Biochemist: The target is a TrmH family RNA methyltransferase from the Terrabacteria group, possibly just one domain of it.

Target sequence: MQNNIINITSTSNETIKYFISLNDKKTRMNAKRFIVEGYHLVNEASKTNLLEAIISTDEKELKKINNVKRYLVNDAIINKIATTKNPQNILGIVKMLDHNITNLLPIIKGNKTKLIMLDDVNDPGNLGTIIRTAAGLGYDGIIMSPNTVDLYNEKVIRSTQGVMFKIPIIKANLQEIIKLLKKEKVFCIGTALTNAKDVKHITKKDKFAICLGNEAKGISKEVLDNMDENVKIAMKNDVESLNVSIAAGIIMYEMME

Starting nanobody: EVQLVESGGGVVQPGRSLRLSCAASGFSIDQLFMHWVRQAPGKGLEWIGNIGIFGDTNYNPSLKSLVTISRDDSTNTLYLQMNSLRAEDTAIYYCARSGADDLDEDILRYLDYWGKGTLVTVSS

Structure prediction before any mutation:
């Protein structure tokens, strides 16, 4: 075993302070690393080549994962690093995902394409739920605008339940990506409350991308103007709209037949 | 056991560059923070900088433009590159390891293993 298990007992230890610092967004972006909490997320990360360190109070858990840095710590250290109130006794340090569009190019240029575009989605729970739903329904990838909420916010990570490792997630300027998608015959569908047809009446496409917008403002005008067609969910009882993650699930499911 | 052995010191002319090495044994140098510290004749210890477990470096602001810390994990060796050397850079240069156990928050007091040092003399 190339890496020994290192026992650390102090929250003032420099390595522990480094791990704590990854709770700060600026620090995460500079380090290009983030924290996962708990056995489930650590296990999902361990199935990738992105897991770089594990921190646990349980030496048996540390011995289960090879080729990573391993730190045996106490409860005080876990509580200092974790953001949840009753953390499980394991944490992971993970490299950030590759968010480059090249990860989706084969899908975009292929015969079938199912994509989600997110324009300024701000709520961590909504983002996590949309990611889980897209992956669960077999969508090929997610494209986030730069102003969509930080994927590496701890609430987003938890909301994905580890699915963030299973589906390509890209960050890009949506106007530029829509030009590429249209060039490759990907039908771009906006979601809007006005000037939109019922999603049940849209013609099924083999290649499509669904754009979801800000919880309050919807899709920006610049992005919406570039859509091939807009859809809505027909509402009853004077209900104006649904939560964006719920609407996303309904629209995603309708588009799959 | 844990050992740190510095090398590469000597006499060098002002304006020149020098690279110091620190060979580590008894642990992998990427598991804990590693530091360079120097002591000029008649002076206290001066922190130069460190390198973290994933390779990120931090430097004493007064030395940042003059030094670069790196490591080679395959040879378990830490390096200090010093450029544009001046007479005031004459010092004994130490590599040191961040402690694994409970330590005080004073940066120098939480370094648990130190090398013997290597002397750099900047002289015309």
């Amino acid at each position: 075993m190339q890496n020994n298990i290192i026992n650390i007992t102090s929250t003032s230890n420099e390595t522990i302070k480094y791990f704590i610092s990854l709770n700060d967004k600026k620090t995460r972006m500079n380090a290009k690393r983030f924290i996962v909490e708990g056995y489930h997320l650590v296990n999902e990360a361990s199935k990738t080549n992105l897991l770089e360190a594990i921190i646990s109070t349980d030496e048996k858990e540390l011995k289960k994962i090879n080729n990573v840095k391993r730190y045996l710590v106490n409860d005080a250290i876990i509580n200092k690093i974790a953001t949840t109130k009753n953390p499980q006794n394991i944490l992971g340090i993970v490299k950030m995902l590759d968010h480059n569009i090249t990860n989706l190019l084969p899908i975009i240029k292929g015969n079938k394409t199912k994509l989600i575009m997110l324009d300024d989605v701000n709520d961590p729970g909504n983002l996590g739920t949309i990611i889980r739903t897209a992956a669960g329904l077999g969508y090929d990838g997610i494209i986030m605008s730069p102003n969509t909420v930080d994927l590496y916010n701890e609430k987003v990570i938890r909301s994905t339940q580890g699915v963030m490792f299973k589906i390509p997630i890209i960050k890009a300027n949506l106007q530029e990506i829509i030009k590429l998608l249209k060039k490759e015959k990907v039908f771009c569908i906006g979601t809007a409350l006005t000037n939109a047809k019922d999603v049940k009446h849209i013609t099924k496409k083999d290649k499509f991308a669904i754009c979801l917008g800000n919880e309050a403002k919807g899709i920006s005008k610049e992005v919406l103007d570039n859509m091939d067609e807009n859809v809505k969910i027909a509402m009853k009882n004077d209900v104006e709209s649904l939560n964006v993650s719920i609407a996303a699930g309904i629209i995603m499911y309708e588009m799959m037949e | 056991e844990v050992q740190l052995v510095e090398s590469g010191g000597g006499v060098v002319q002002p304006g020149r560059s020098l690279r110091l090495s620190c060979a580590a044994s008894g642990f992998s140098i990427d598991q804990l923070f590693m530091h360079w510290v120097r002591q000029a004749p008649g002076k206290g210890l001066e922190w130069i900088g460190n390198i973290g477990i994933f390779g990120d470096t931090n430097y004493n602001p007064s030395l940042k433009s003059l030094v670069t810390i790196s490591r080679d994990d395959s040879t378990n060796t830490l390096y200090l590159q010093m450029n544009s050397l001046r007479a005031e850079d004459t010092a004994i240069y130490y590599c040191a390891r961040s402690g694994a156990d409970d330590l005080d928050e004073d940066i120098l007091r939480y370094l648990d293993y130190w090398g013997k040092g290597t002397l750099v003399t900047v002289s015309s």

How does this binder sit?

Structural biologist: All the structures and binding effects here come from computation rather than measurement. In the binder's CDR1 loop, F33 rests against target E14, T15 and Y18 on a helix, while binder D30 and Q31 reach the neighbouring strands. In CDR2, I53 and F54 span helix and strands. Binder H35, N50 and S98 hydrogen-bond to target E14, and in CDR3 the G99 backbone bonds to target N13.

Biochemist: The opening round is L32R+D56I. Binder L32 grazes target I6 and T15, and binder D56 grazes target Y18 and A31. What's the likely effect?

Structural biologist: Likely a large loss in binding, with no dependable pose. Arginine may be too big and charged for a spot beside target I6, but either replacement could be responsible.

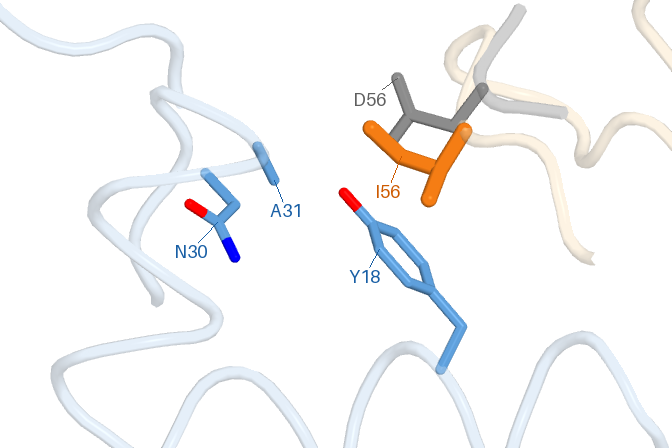
D56I is shown near target Y18, N30 and A31, with the old side chain gray, the new one orange and target residues blue. Here and below, any dashes link polar atoms that lie close in one sampled model; a bond that most other predictions lack is treated as absent in the text.

Biochemist: Binder F54 nestles among target Y18, R33, E52, K69 and I93. Is the F54P version a better binder than the starting design?

Structural biologist: No, it's predicted to be far poorer and cannot be placed confidently. Proline probably leaves the aromatic ring's space unfilled and may distort the loop.

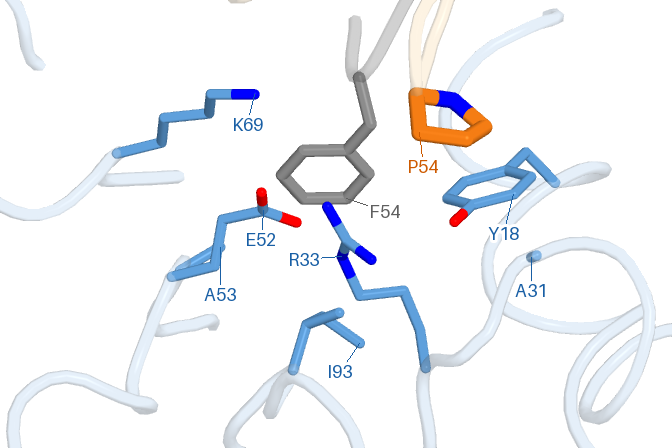
F54P is shown with target Y18, A31, R33, E52, A53, K69 and I93.

Biochemist: Binder A100 lightly touches target N7, I8, T9 and N13, and binder D102 skims target S10 and S12. Does A100V+D102P improve binding?

Structural biologist: No, predicted binding is much worse, and no clear pose emerges. A branched valine could crowd the target, or proline could restrict the CDR3 backbone.

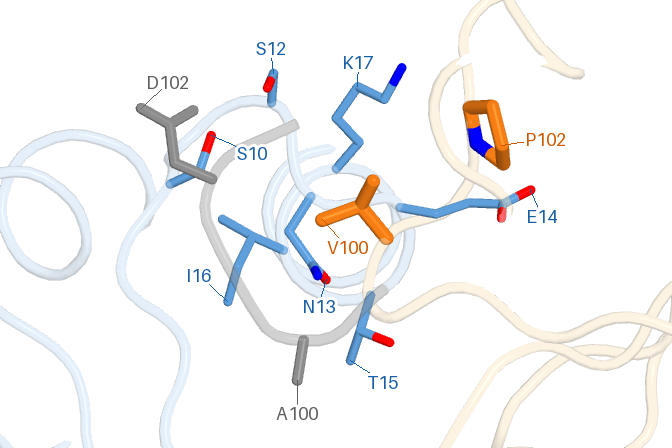
A100V+D102P is overlaid on the earlier pose, with target S10 and S12 through K17.

Biochemist: Binder F33 lies against target E14, T15 and Y18, with binder D102 just reaching target S10 and S12. Does F33M+D102T reduce affinity?

Structural biologist: Yes, predicted affinity falls sharply, leaving the pose uncertain. Flexible methionine may cover the helix less well than a flat ring, though this pair doesn't isolate that effect.

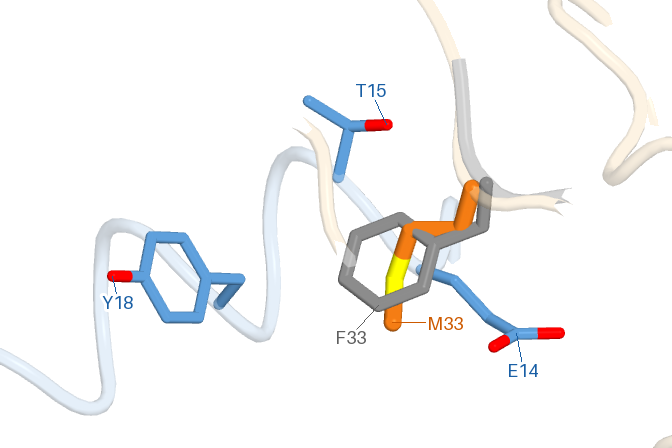
F33M is shown with target E14, T15 and Y18.

Biochemist: Binder Q31 contacts target I6, hydrogen-bonds to the target N4 backbone, and bonds through its own backbone to target Y71. Binder L103 brushes target S10 and S12. Q31M+L103D: gain, loss, or wash?

Structural biologist: A predicted gain, so this becomes the working design. Binder M31 gives up the bond to target N4, keeps the other contacts and adds packing against target K69 and Y71. Binder D103 has no stable contact. Methionine plausibly suits the nonpolar parts of those side chains, but removing an exposed leucine could help too.

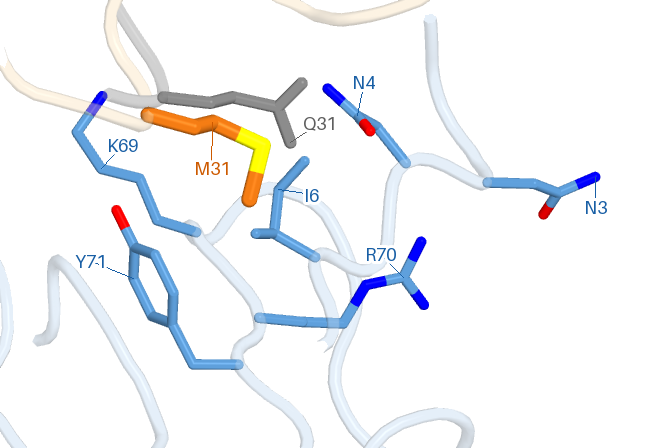
Q31M is shown with target N3, N4, I6, K69, R70 and Y71.

Biochemist: Binder H35 hydrogen-bonds to target E14. What should we expect from H35F?

Structural biologist: Likely no real change in binding, and it isn't kept. Phenylalanine packs against target E14, which also loses its bonds from binder N50 and S98. New contacts may compensate: binder L32 meets target I8, and binder S98 bonds to target N13.

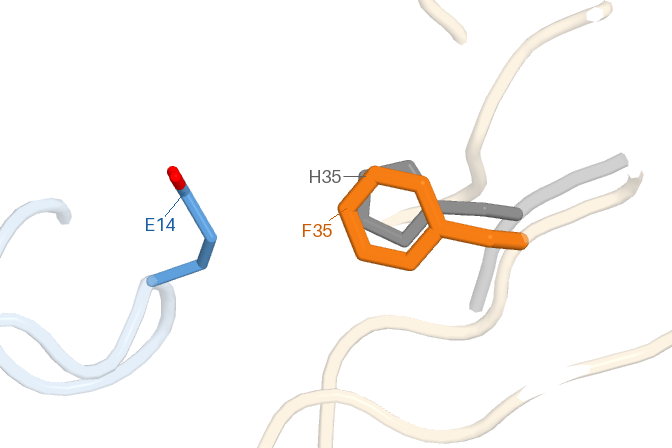
H35F is shown beside target E14.

Biochemist: Binder F27 grazes target N4, while binder M31 lies against target I6, K69 and Y71. Does the F27V+M31H version bind better than the working design?

Structural biologist: No, it's modelled as a poorer binder. Binder V27 makes no lasting contact, and H31 keeps the backbone bond to target Y71 but stops packing against it. That loss may matter, even though binder N76 now reaches target M1.

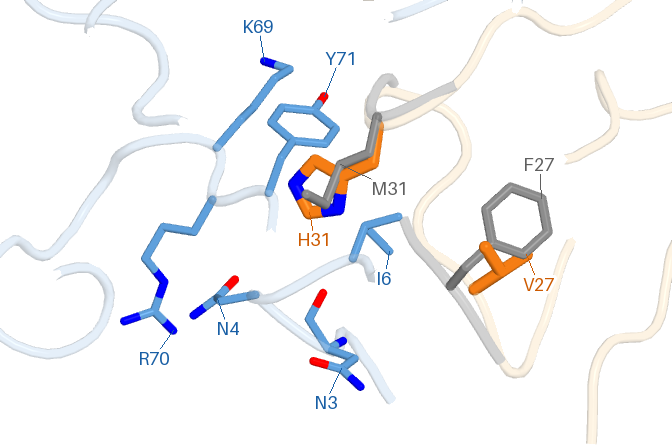
F27V+M31H is shown with target N3, N4, I6, K69, R70 and Y71.

Biochemist: Binder S28 hydrogen-bonds to target N4, and binder D30 forms a salt bridge with target K69. Does S28K+D30G improve binding?

Structural biologist: No, it's predicted to be roughly neutral, so the working design stays. Binder K28 leans on target M1, the binder G30 backbone bonds to target K69, and binder S98 packs against target E14. These may offset the lost side-chain bonds.

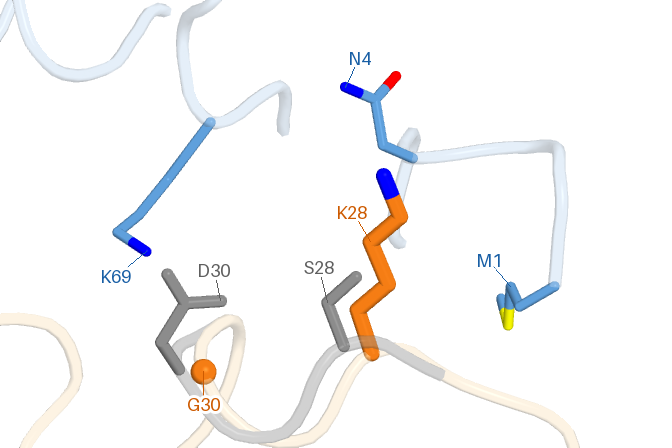
S28K+D30G is shown with target M1, N4 and K69.

Biochemist: Binder F27 and D101 only skim target N4 and S10, respectively. Does F27I+D101M reduce affinity?

Structural biologist: Yes, it lowers predicted affinity. Neither new residue holds a target contact, and binder N50 loses its bond to target E14. The contacts explain little, though binder F27 may help shape CDR1.

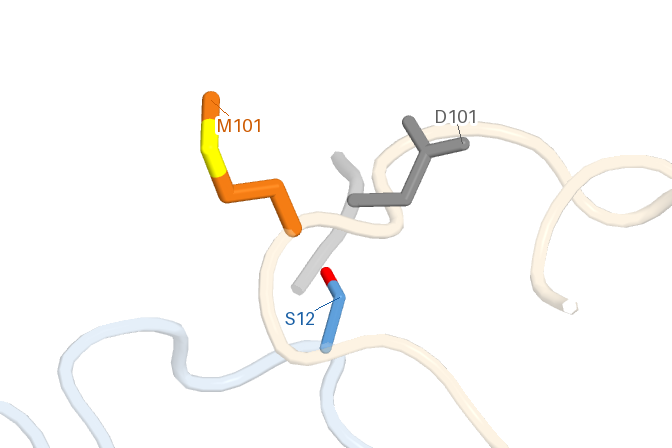
D101M is shown with target S12.

Biochemist: Binder F33 covers target E14, T15 and Y18, and binder I107 brushes target E14. Quick check on F33H+I107L: gain, loss, or wash?

Structural biologist: A predicted loss. Binder H33 still packs against target E14 and Y18, but trades packing on target T15 for a hydrogen bond. Binder L107 has no persistent contact, while L32 gains one with target I8. A polar ring may suit this patch less well, although both replacements could contribute.

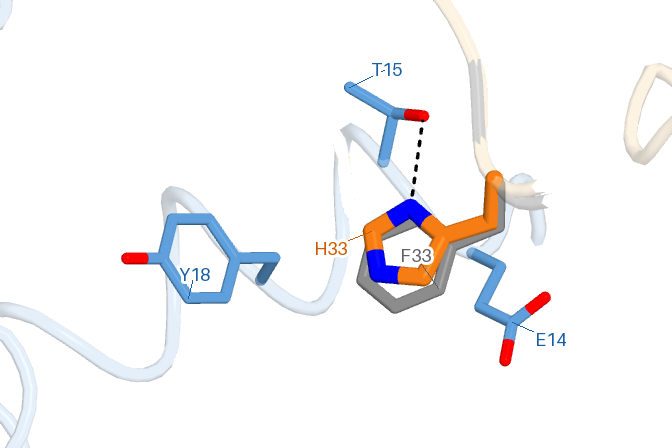
F33H is shown with target E14, T15 and Y18.

Biochemist: Binder I53 sits against target T15, F19 and K69, and binder F54 against target Y18, R33, E52, K69 and I93. What's the likely effect of I53E+F54E?

Structural biologist: Likely a severe loss in binding, without a reliable pose. Burying carboxylates against nonpolar side chains is probably costly, and target E52 could repel them.

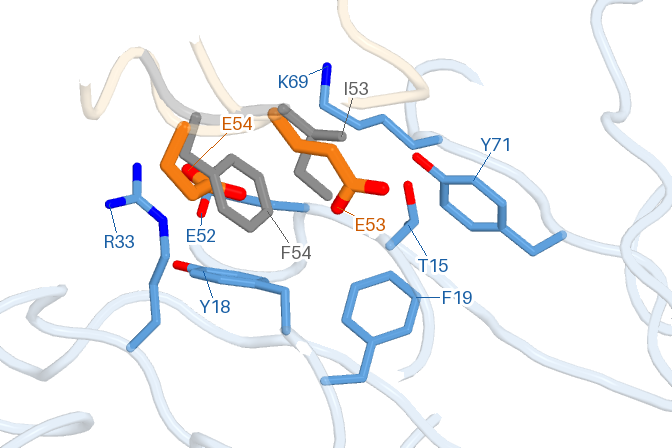
I53E+F54E is overlaid on the earlier pose, with target T15, Y18, F19, R33, E52, K69 and Y71.

Biochemist: Binder F33 presses on target E14, T15 and Y18, and binder D102 grazes target S12. Is the F33L+D102N version a better binder?

Structural biologist: No, it's computed to be far poorer. Leucine keeps the ring's partners, and asparagine skims target S10, S12 and N13. Binder I53 and D56 gain contacts with target Y18, but binder M31, L32 and I53 lose packing against target Y71, I6 and T15, respectively. Perhaps the ring helps seat the surrounding loops.

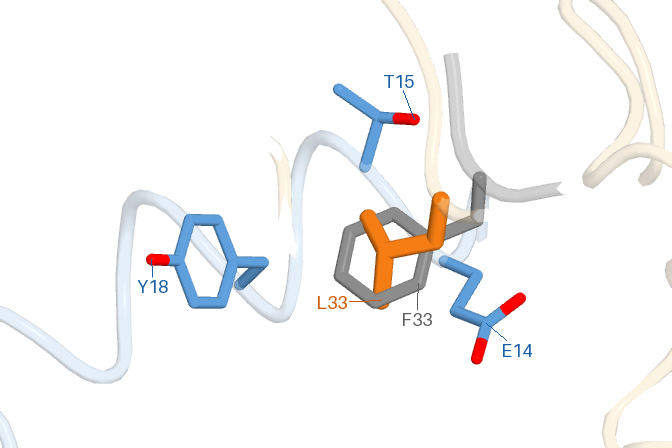
F33L is shown with target E14, T15 and Y18.

Biochemist: Does F33R alone, replacing that same ring on target E14, T15 and Y18, improve binding?

Structural biologist: No, it makes predicted binding far worse, with no trustworthy placement. Here the position is isolated. Arginine could in principle pair with target E14, but this patch seems to prefer an uncharged aromatic face.

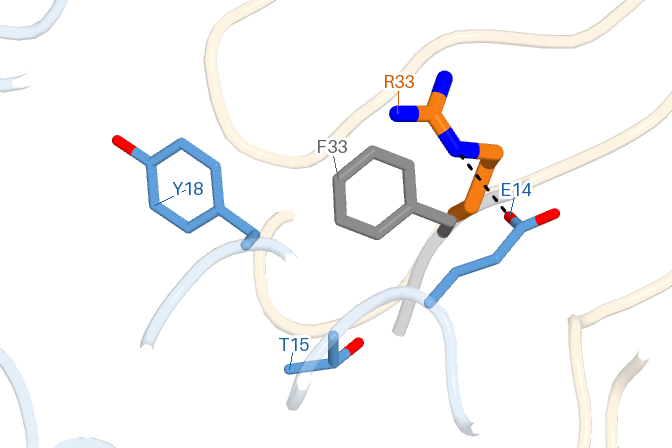
F33R is shown with target E14, T15 and Y18.

Biochemist: Binder D30 pairs with target K69, and binder F33 rests on the target helix. Does D30K+F33M reduce affinity?

Structural biologist: Yes, expected affinity drops steeply, and the pose is unresolved. Lysine may repel target K69, but F33M also appears in an earlier large loss, so the charge reversal can't be singled out.

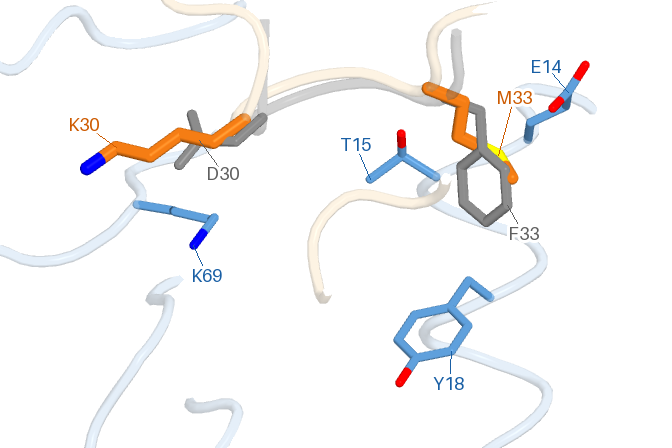
D30K+F33M is shown with target E14, T15, Y18 and K69.

Biochemist: Binder S98 hydrogen-bonds to target E14, and binder Y110 packs against it. Is S98E+Y110R a gain, a loss, or a wash?

Structural biologist: A predicted gain, and both replacements join the working design. Binder R110 forms a salt bridge with target E14 and contacts target S12, bonding to its backbone. Binder E98 packs against target E14 and bonds to its backbone. Binder A100 adds packing on target I8 and a backbone bond with target S10, and binder I53 reaches target Y71.

There are costs: binder H35 and N50 release target E14, binder E98 brings a like charge near it, and binder R110 approaches positive target K17. The salt bridge and backbone bonds probably outweigh these, though neither replacement can take sole credit.

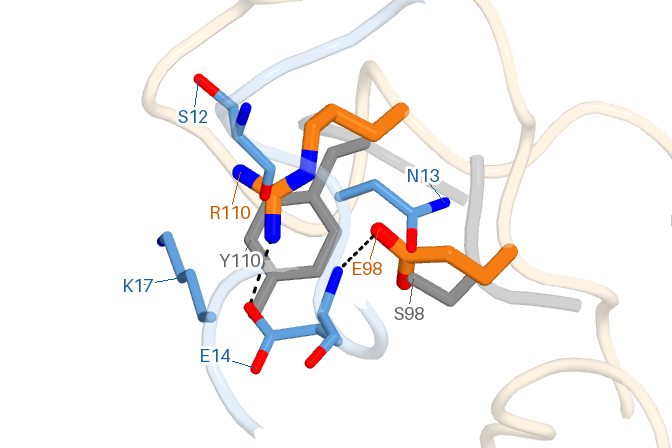
S98E+Y110R is shown with target S12, N13, E14 and K17.

Biochemist: So binder E98 and R110 together hold target E14 and S12. What's the likely effect of E98H+R110Q?

Structural biologist: Likely a large loss in binding. Binder H98 only packs against target E14, and binder Q110 hardly reaches target S12. Binder A100 loses its packing on target I8 and its backbone bonds with target T9 and S10, suggesting that the replaced pair anchors CDR3.

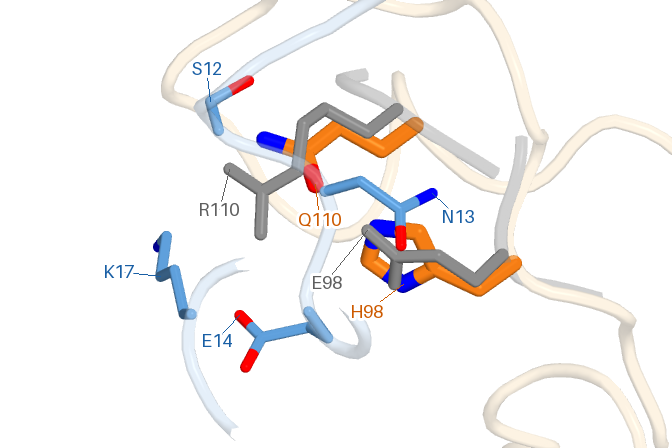
E98H+R110Q is shown with target S12, N13, E14 and K17.

Biochemist: In the working design, the binder D102 backbone hydrogen-bonds to target S10. Is the D102I version a better binder?

Structural biologist: Yes, it's predicted to be better, and it is kept. The binder I102 backbone bonds to target S10 and S12, and the backbones of binder A100 and D104 gain bonds to target S10 and S12, respectively. Binder D101 loses a bond to target T9, and binder D103 loses bonds to target S10 and S12. Since the gains involve the backbone, isoleucine probably acts by adjusting the loop's shape.

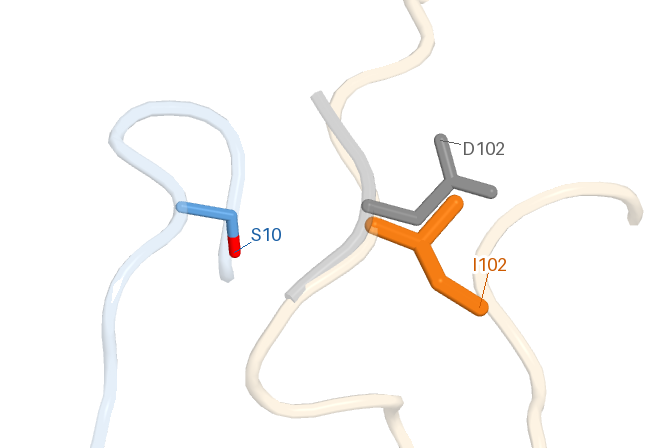
D102I is shown beside target S10.

Biochemist: Which design is best overall?

Structural biologist: The one carrying Q31M+S98E+D102I+L103D+Y110R. It is predicted to bind far better than the start, with a confidently modelled interface.

Final sequence: EVQLVESGGGVVQPGRSLRLSCAASGFSIDMLFMHWVRQAPGKGLEWIGNIGIFGDTNYNPSLKSLVTISRDDSTNTLYLQMNSLRAEDTAIYYCAREGADIDDEDILRRLDYWGKGTLVTVSS

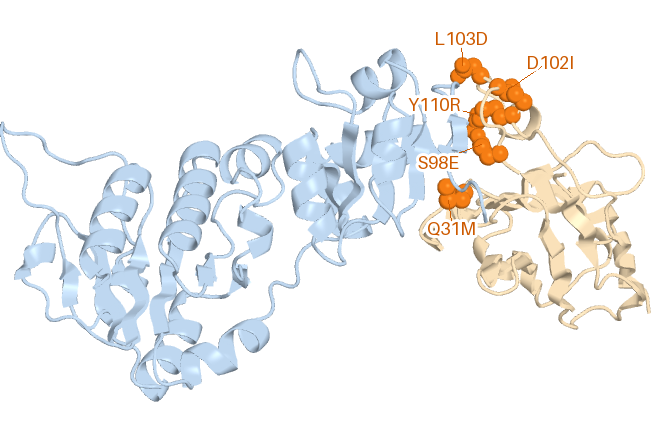
The whole final complex shows the target in pale blue, the binder in pale orange and side chains that differ from the start as orange spheres.

Biochemist: What does this target want from a binder?

Structural biologist: The predictions favor a nonpolar core: binder F33 on target E14, T15 and Y18, binder I53 against target F19, and binder F54 beside target Y18 and I93. Binder M31 extends that packing over target I6, K69 and Y71. Binder D30 offers target K69 a salt bridge, though it appears replaceable, as does binder H35.

In CDR3, they favor E98 together with a positive R110 around target E14, and a loop whose backbone bonds along target T9, S10 and S12. That loop carries a small A100, a nonpolar I102 and a polar D103, which ends up hydrogen-bonding to target T11 and S12.

They argue against giving up phenylalanine at binder position 33, putting proline at 54, making 53 and 54 both acidic, or replacing E98 and R110 together. More tentatively, they favor keeping binder F27, L32 and A100, since lightly touching residues may still set the shape of the loops.